# A minibinder against a LytTR-type domain

The binder covered an exposed strand of its target, along with the neighbouring C-terminal helix and nearby loops. That target was an HTH LytTR-type domain-containing protein from Fructilactobacillus lindneri, possibly represented here by just one domain.

Target sequence: MKIYFNIKDSFIDPFVTINAKEKTKSLEELAVDIERITKQKLIYGYVDNQKFAIPLQEIIRFYTYQNIVYCKTDRQNYRIKQRIYQLNNLLSAKEFVQISSSEVVNLDYVKQFSLSKLGSYEVRLKNNEILFASRRFVQKIKRELI

Starting binder, 71 residues: GITIEEYEKGDKIIKVIRVRDYRLTLSQKGKKRFYMILEEDGDPDVTIDFVDSLKELDELAERTVKAILNQ

Predicted structure:
Amino acid sequence: MKIYFNIKDSFIDPFVTINAKEKTKSLEELAVDIERITKQKLIYGYVDNQKFAIPLQEIIRFYTYQNIVYCKTDRQNYRIKQRIYQLNNLLSAKEFVQISSSEVVNLDYVKQFSLSKLGSYEVRLKNNEILFASRRFVQKIKRELI
Amino acid sequence: GITIEEYEKGDKIIKVIRVRDYRLTLSQKGKKRFYMILEEDGDPDVTIDFVDSLKELDELAERTVKAILNQ
């Protein structure tokens, strides 16, 4: 497959066009891969029936309430369609860390992990909110940060 | 005494300070993430503090070492 650049001042944002005689399964898979590589890191969330594109850097944490996963930002909380285990597969462990079975935090918003004696594992956010990690995630937290 | 080891691991710069029964791991990842891990030998507990600069990281480590030595 040959790659060409078409550079014009009229193009505000770059785009990709696949030119071929027919749309094959292998070309559909290539388009998916290109979209994944070039996609801005965001996730879709919902308030009532409205859909929002939420940049990952704006998300403070993901949490579960009544079997529904939400993400919290400074603006509001959004319902998301992913489950917690799917987030672990989608998100970078360098940016987000799971602290319990029901909670994933953005490291950019963490002020302190106090994985302390006496079984209390506190996560203090930069906004001074305190979350609690479970013991079984302590080693994973340490592994991601070293 | 006090031992200091410094090395690179991937995109991180890591400094390990050992003083008495404590280990301080100072990590710098890129230009934006700076944190110190404080561990004590024989204790599974750990504290991880995030700061906003290399200067703040060095200051936190210095204060912590001084506190340990004054125990």

All structures and binding outcomes here were predicted by computation, and none was measured.

In the starting model, the binder's fifth strand paired with the target strand, I48 and F50 making backbone hydrogen bonds to target F113 and K111. Its fourth strand presented Y35, I37 and E39 to the target's C-terminal end.

## 1. K29R and V46P

Binder K29 rested against target K94, while V46, in a loop, touched target L115 and K142 and shared a backbone hydrogen bond with L115. Relative to the starting design, the replacements made the predicted interaction much stronger, and this mutant became the running best.

R29 still met K94. P46 left L115, stayed against K142 and made a backbone hydrogen bond to target Y121, while binder K9 and I37 gained target I146 and K142, respectively. Proline may have stiffened the loop favorably, though neither replacement was tested alone.

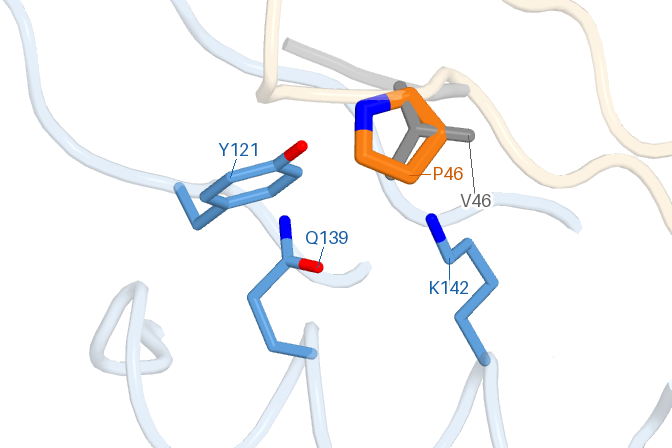
V46P near target Y121, Q139 and K142, with the old binder laid onto the new pose, the old side chain gray, the new one orange and target residues blue. These views use one predicted model apiece and draw its polar contacts as dashes; the text counts only contacts that most of the models share.

## 2. P44D and D49T

The backbone of binder P44 hydrogen-bonded to target Q139, and D49 both touched and hydrogen-bonded to target Q112. With the replacements in place, modelled binding was stronger than for the running best, and both were carried forward.

Both hydrogen bonds survived, and D44 added a salt bridge to target K142. That charge pairing is a plausible source of the gain, although T49 may have contributed.

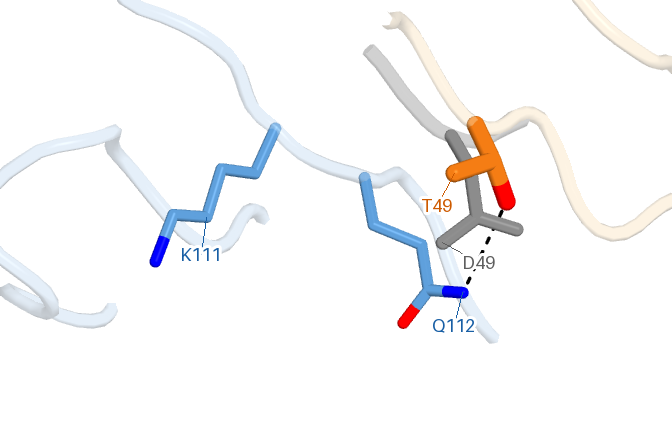
D49T beside target K111 and Q112.

## 3. Y35M and E39Q

Binder Y35 lay against target L145 and hydrogen-bonded to its backbone, while E39 formed a salt bridge with target K142. Per the model, this pair probably impaired recognition of the target.

M35 still touched L145 but lacked the hydrogen bond, and Q39 offered K142 only a neutral hydrogen bond. Either loss of polar interaction could explain the decline.

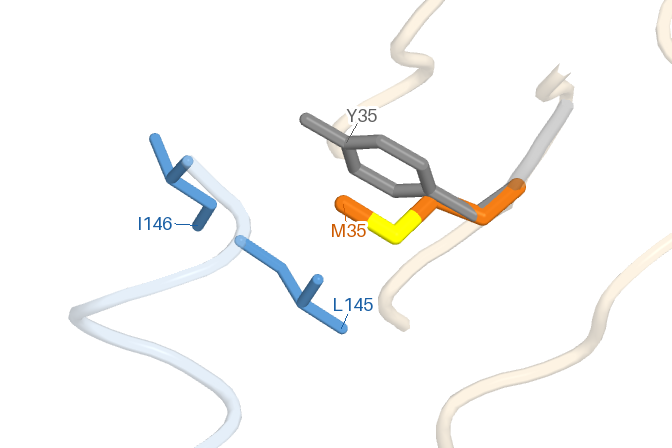
Y35M beside target L145 and I146.

## 4. E40R and K66E

Neither E40, on the binder's fourth strand, nor K66, in its helix, touched the target consistently. The replacements made the computed interaction neither stronger nor weaker, so the running best stood.

The new residues also stayed clear of the target, which probably explains why the charge reversals were tolerated.

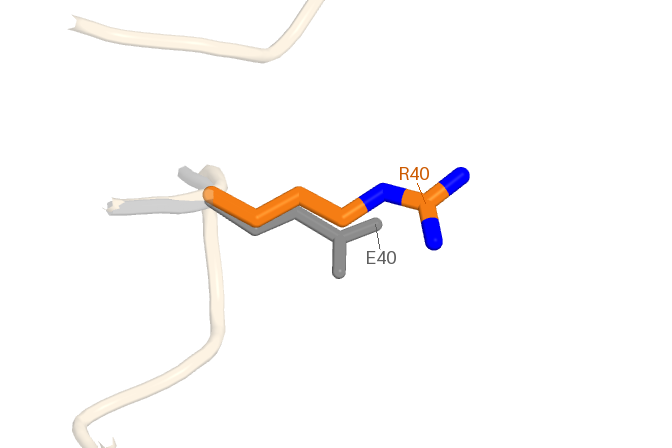
E40R, with no target residue close enough to draw.

## 5. D41E and V65I

Binder D41, in a loop, and V65, in the helix, also lacked steady target partners. With both replaced, predicted binding was about the same as for the running best, and neither change was kept.

The contacts were unaltered, as one might expect of conservative changes outside the interface.

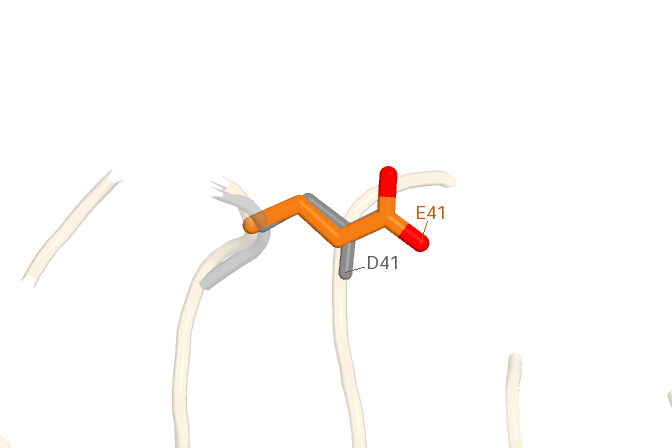
D41E, with no target residue within drawing range.

## 6. E39L and F50D

Binder E39 paired with target K142, and F50 nestled among target L107, V110, F113 and L145. Per the model, these replacements probably impaired recognition severely.

No reliable pose emerged, so there were no new contacts to read. A carboxylate in that hydrophobic patch would likely be costly, and leucine could not preserve the salt bridge.

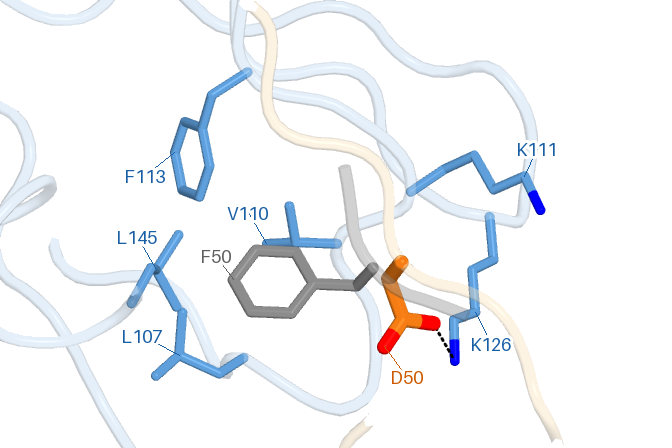
F50D with target L107, V110, F113 and L145.

## 7. P46Y and T49L

Binder P46 contacted target Y121 and K142, and T49 hydrogen-bonded to target Q112. Relative to the running best, the replacements made the predicted interaction much weaker.

Y46 lay against target L115, V138 and K142, while L49 touched Q112 without a hydrogen bond. Binder D45 also lost its salt bridge to target R135, suggesting that the loop had rearranged around the larger ring.

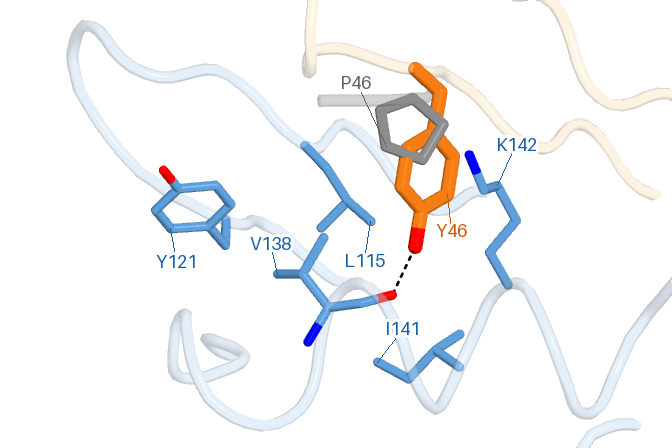
P46Y among target L115, Y121, V138, I141 and K142.

## 8. V16T and D44P

V16, on the binder's second strand, had no steady target contact, whereas D44 engaged target Q139 and K142. With the replacements in place, computed binding was far weaker than for the running best.

P44 kept the backbone bond to Q139 but lost the salt bridge, and binder K9 let go of target I146. This fits a useful role for D44, although T16, still away from the target, may have unsettled the binder's sheet.

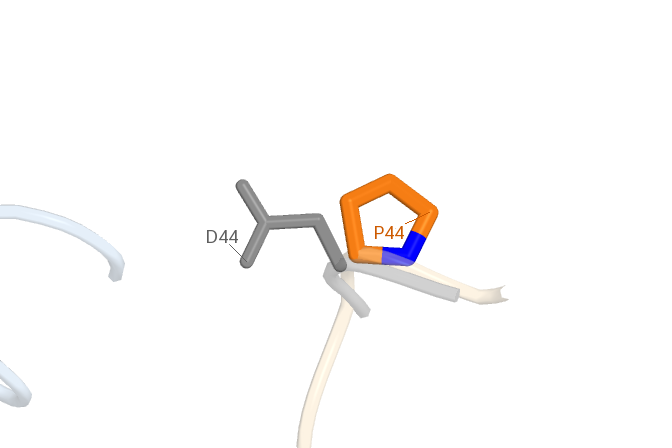
D44P, with the old binder laid onto the new pose and no target residue close enough to draw.

## 9. R29S and I48M

Binder R29 touched target K94 and L145 and hydrogen-bonded to the K94 backbone, while I48 sat against target F113, K142 and L145. Per the model, the pair probably left recognition intact, and the running best was retained.

S29 lost contact, while M48 preserved the strand pairing and traded L145 for target I141. Either the arginine's contacts mattered little or methionine compensated.

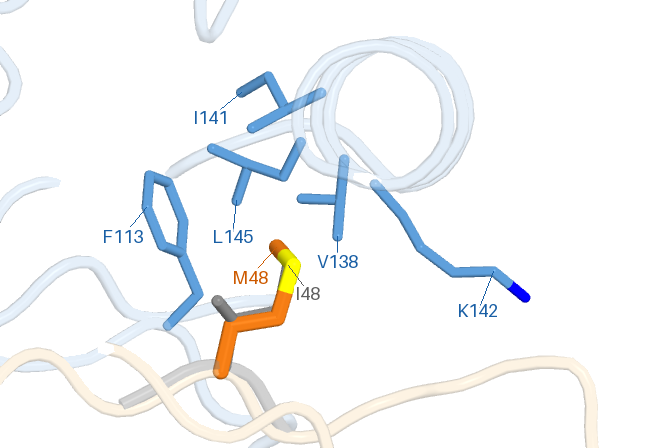
I48M among target F113, V138, I141, K142 and L145.

## 10. Y35A and E39Y

Binder Y35 held target L145, and E39 paired with target K142. Replacing them made the modelled interaction much weaker than that of the running best.

Neither new residue held on to the target, and binder I37 slipped off K142. Alanine was presumably too short, while tyrosine lacked the charge to complement the lysine.

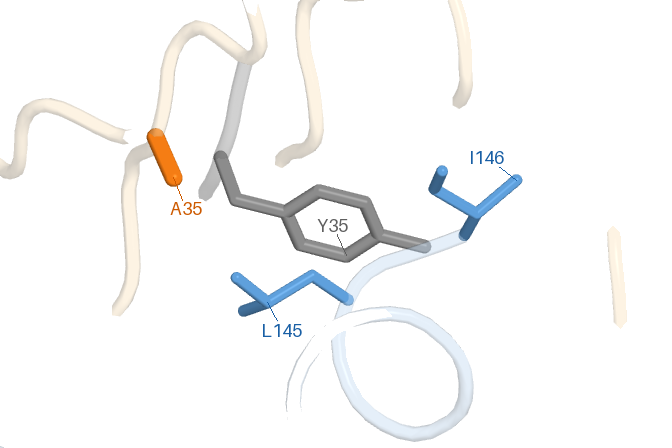
Y35A near target L145 and I146.

## 11. I37W and P46M

Binder I37 leaned on target K142 and I146, and P46 met target Y121 and K142. With both replaced, predicted binding was far weaker than for the running best.

W37 touched only I146, and the M46 backbone bonded to target L115 instead of Y121, as the original valine had. Excess bulk at 37, a looser loop, or both may have been responsible.

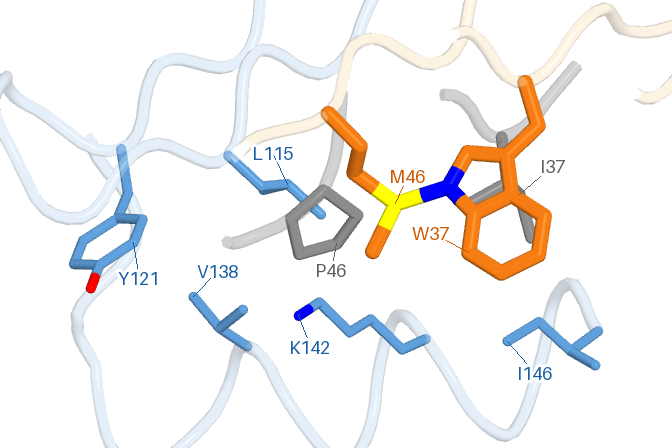
P46M and I37W with target L115, Y121, V138, K142 and I146.

## 12. E39D and F50Y

Binder E39 lay along target K142 as well as pairing with its charge, and F50 occupied the hydrophobic patch. Per the model, these replacements probably caused a large loss of recognition.

D39 kept the salt bridge but not the packing. Y50 kept the strand pairing but lost target L107 and L145. The shorter acid may have fitted less snugly, and the added hydroxyl may have suited the nonpolar patch poorly.

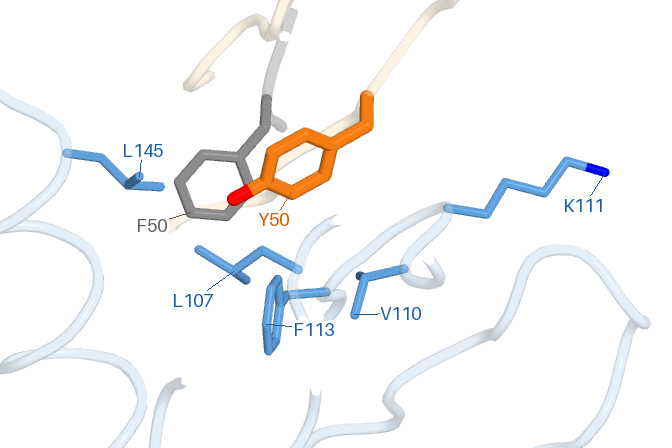
F50Y among target L107, V110, K111, F113 and L145.

## 13. K12R and I48M

Binder K12 hydrogen-bonded to the backbone of target L145 and I146, and I48 touched target F113, K142 and L145. The replacements made the predicted interaction neither stronger nor weaker than that of the running best, and were not kept.

R12 reproduced the lysine's bonds, and M48 again reached target I141. Both positions seemed to accept a chemically similar substitute.

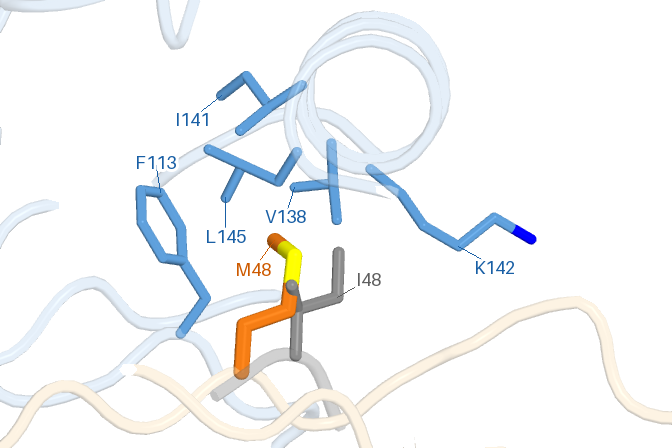
I48M with target F113, V138, I141, K142 and L145.

## 14. Y35H and E39R

Binder Y35 bonded to the backbone of target L145, and E39 countered the charge of target K142. With the replacements in place, modelled binding was much weaker than for the running best.

H35 preserved the tyrosine's contacts, but R39 found no steady partner and binder I37 lost K142. Repulsion between arginine and that lysine is a likely cause, though histidine may share the blame.

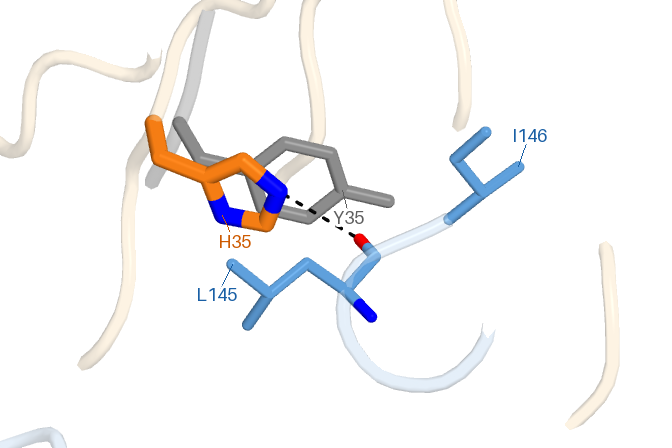
Y35H beside target L145 and I146.

## 15. I37Q and T49N

Binder I37 spanned target K142 and I146, and T49 hydrogen-bonded to target Q112. Per the model, this pair probably impaired recognition greatly.

N49 still bonded to Q112, whereas Q37 lost its hold on the target. That points, without proof, to the missing hydrophobic side chain at 37.

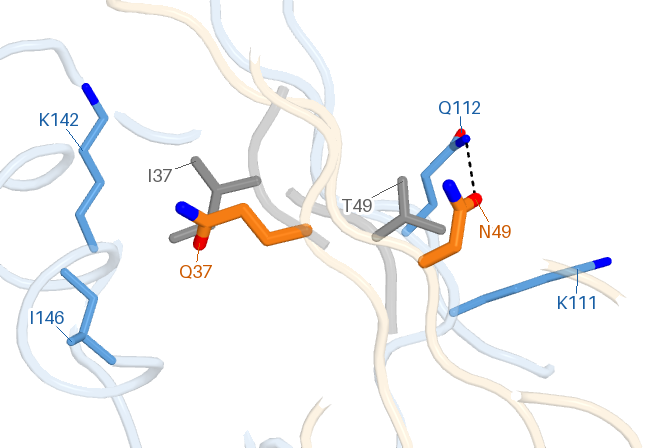
T49N and I37Q with target K111, Q112, K142 and I146.

## 16. R29K and E39A

Binder R29 contacted target K94 and L145, and E39 engaged target K142. Relative to the running best, the replacements made the computed interaction weaker.

Neither K29 nor A39 made a lasting contact. Since serine at 29 had been tolerated alongside I48M, the lost glutamate seems the likelier cause.

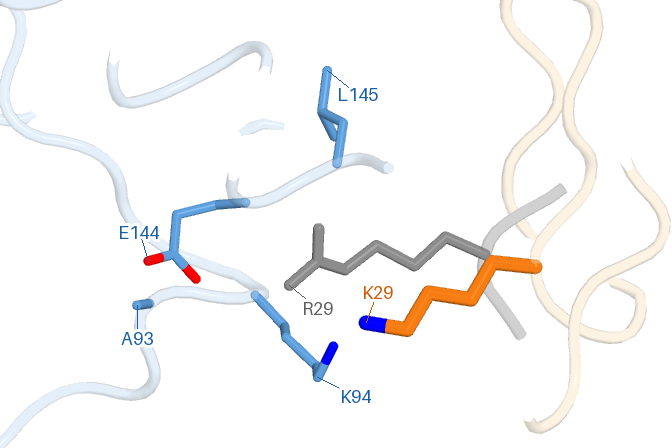
R29K near target A93, K94, E144 and L145.

## 17. P46F and T49N

Binder P46 touched target K142 and bonded to Y121, while T49 bonded to target Q112. With both replaced, predicted binding was weaker than for the running best.

Both hydrogen bonds persisted, and F46 spread across target Y121, V138, Q139 and K142. However, binder F50 lost target L107 and L145, so accommodating the new ring may have disturbed packing farther along the strand.

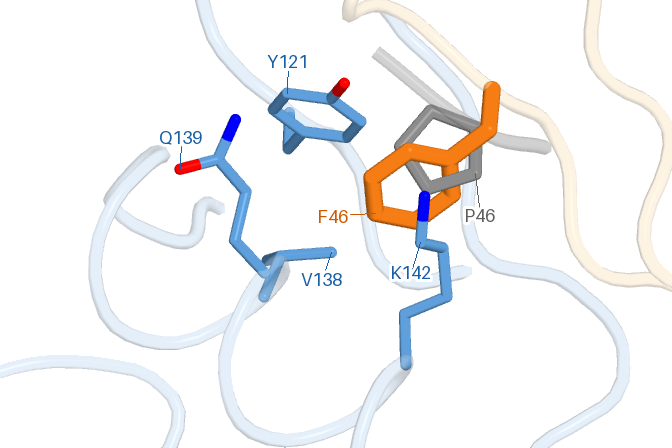
P46F against target Y121, V138, Q139 and K142.

## 18. I37D and E39Y

Binder I37 and E39 both met target K142, and I37 also touched I146. Per the model, the replacements probably impaired recognition severely.

The binder shifted, and both new residues merely grazed I146. Removing a hydrophobic contact and a salt bridge together probably loosened the fourth strand's grip.

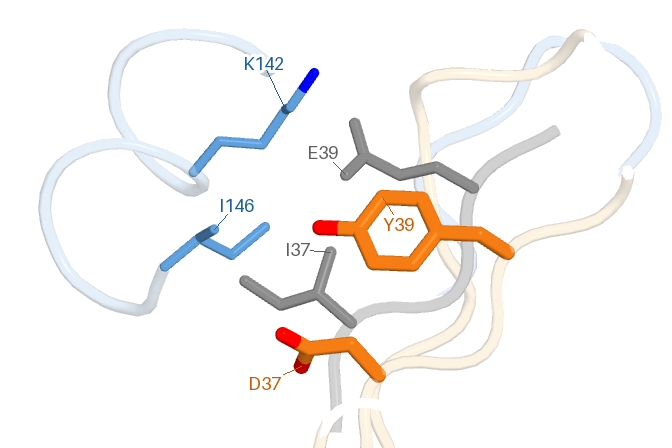
I37D and E39Y near target K142 and I146.

## The best design and what the target wants

The best design was mutant 2, carrying K29R, P44D, V46P and D49T. Its interface was confidently modelled, and its predicted binding was far stronger than at the start.

Final sequence: GITIEEYEKGDKIIKVIRVRDYRLTLSQRGKKRFYMILEEDGDDDPTITFVDSLKELDELAERTVKAILNQ

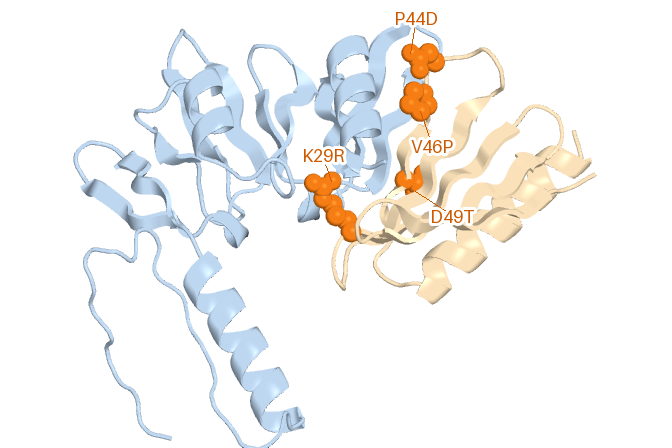
The final complex, with the target pale blue, the binder pale orange and side chains that differ from the start as orange spheres.

Because replacements came in pairs, the roles of single residues remain inferences. The predictions favored a binder strand paired with target K111 and F113, with phenylalanine at binder position 50 filling the hydrophobic patch and isoleucine or methionine at 48. Around target K142, they favored glutamate at binder position 39, aspartate at 44, isoleucine at 37 and proline at 46. Binder Y35 and T49 supplied hydrogen bonds to target L145 and Q112, while positions 12 and 29 appeared more forgiving.

The predictions argued against removing, shortening or reversing the acid at 39, putting a polar or very bulky residue at 37, placing a large side chain at 46, or introducing a charge or hydroxyl at 50.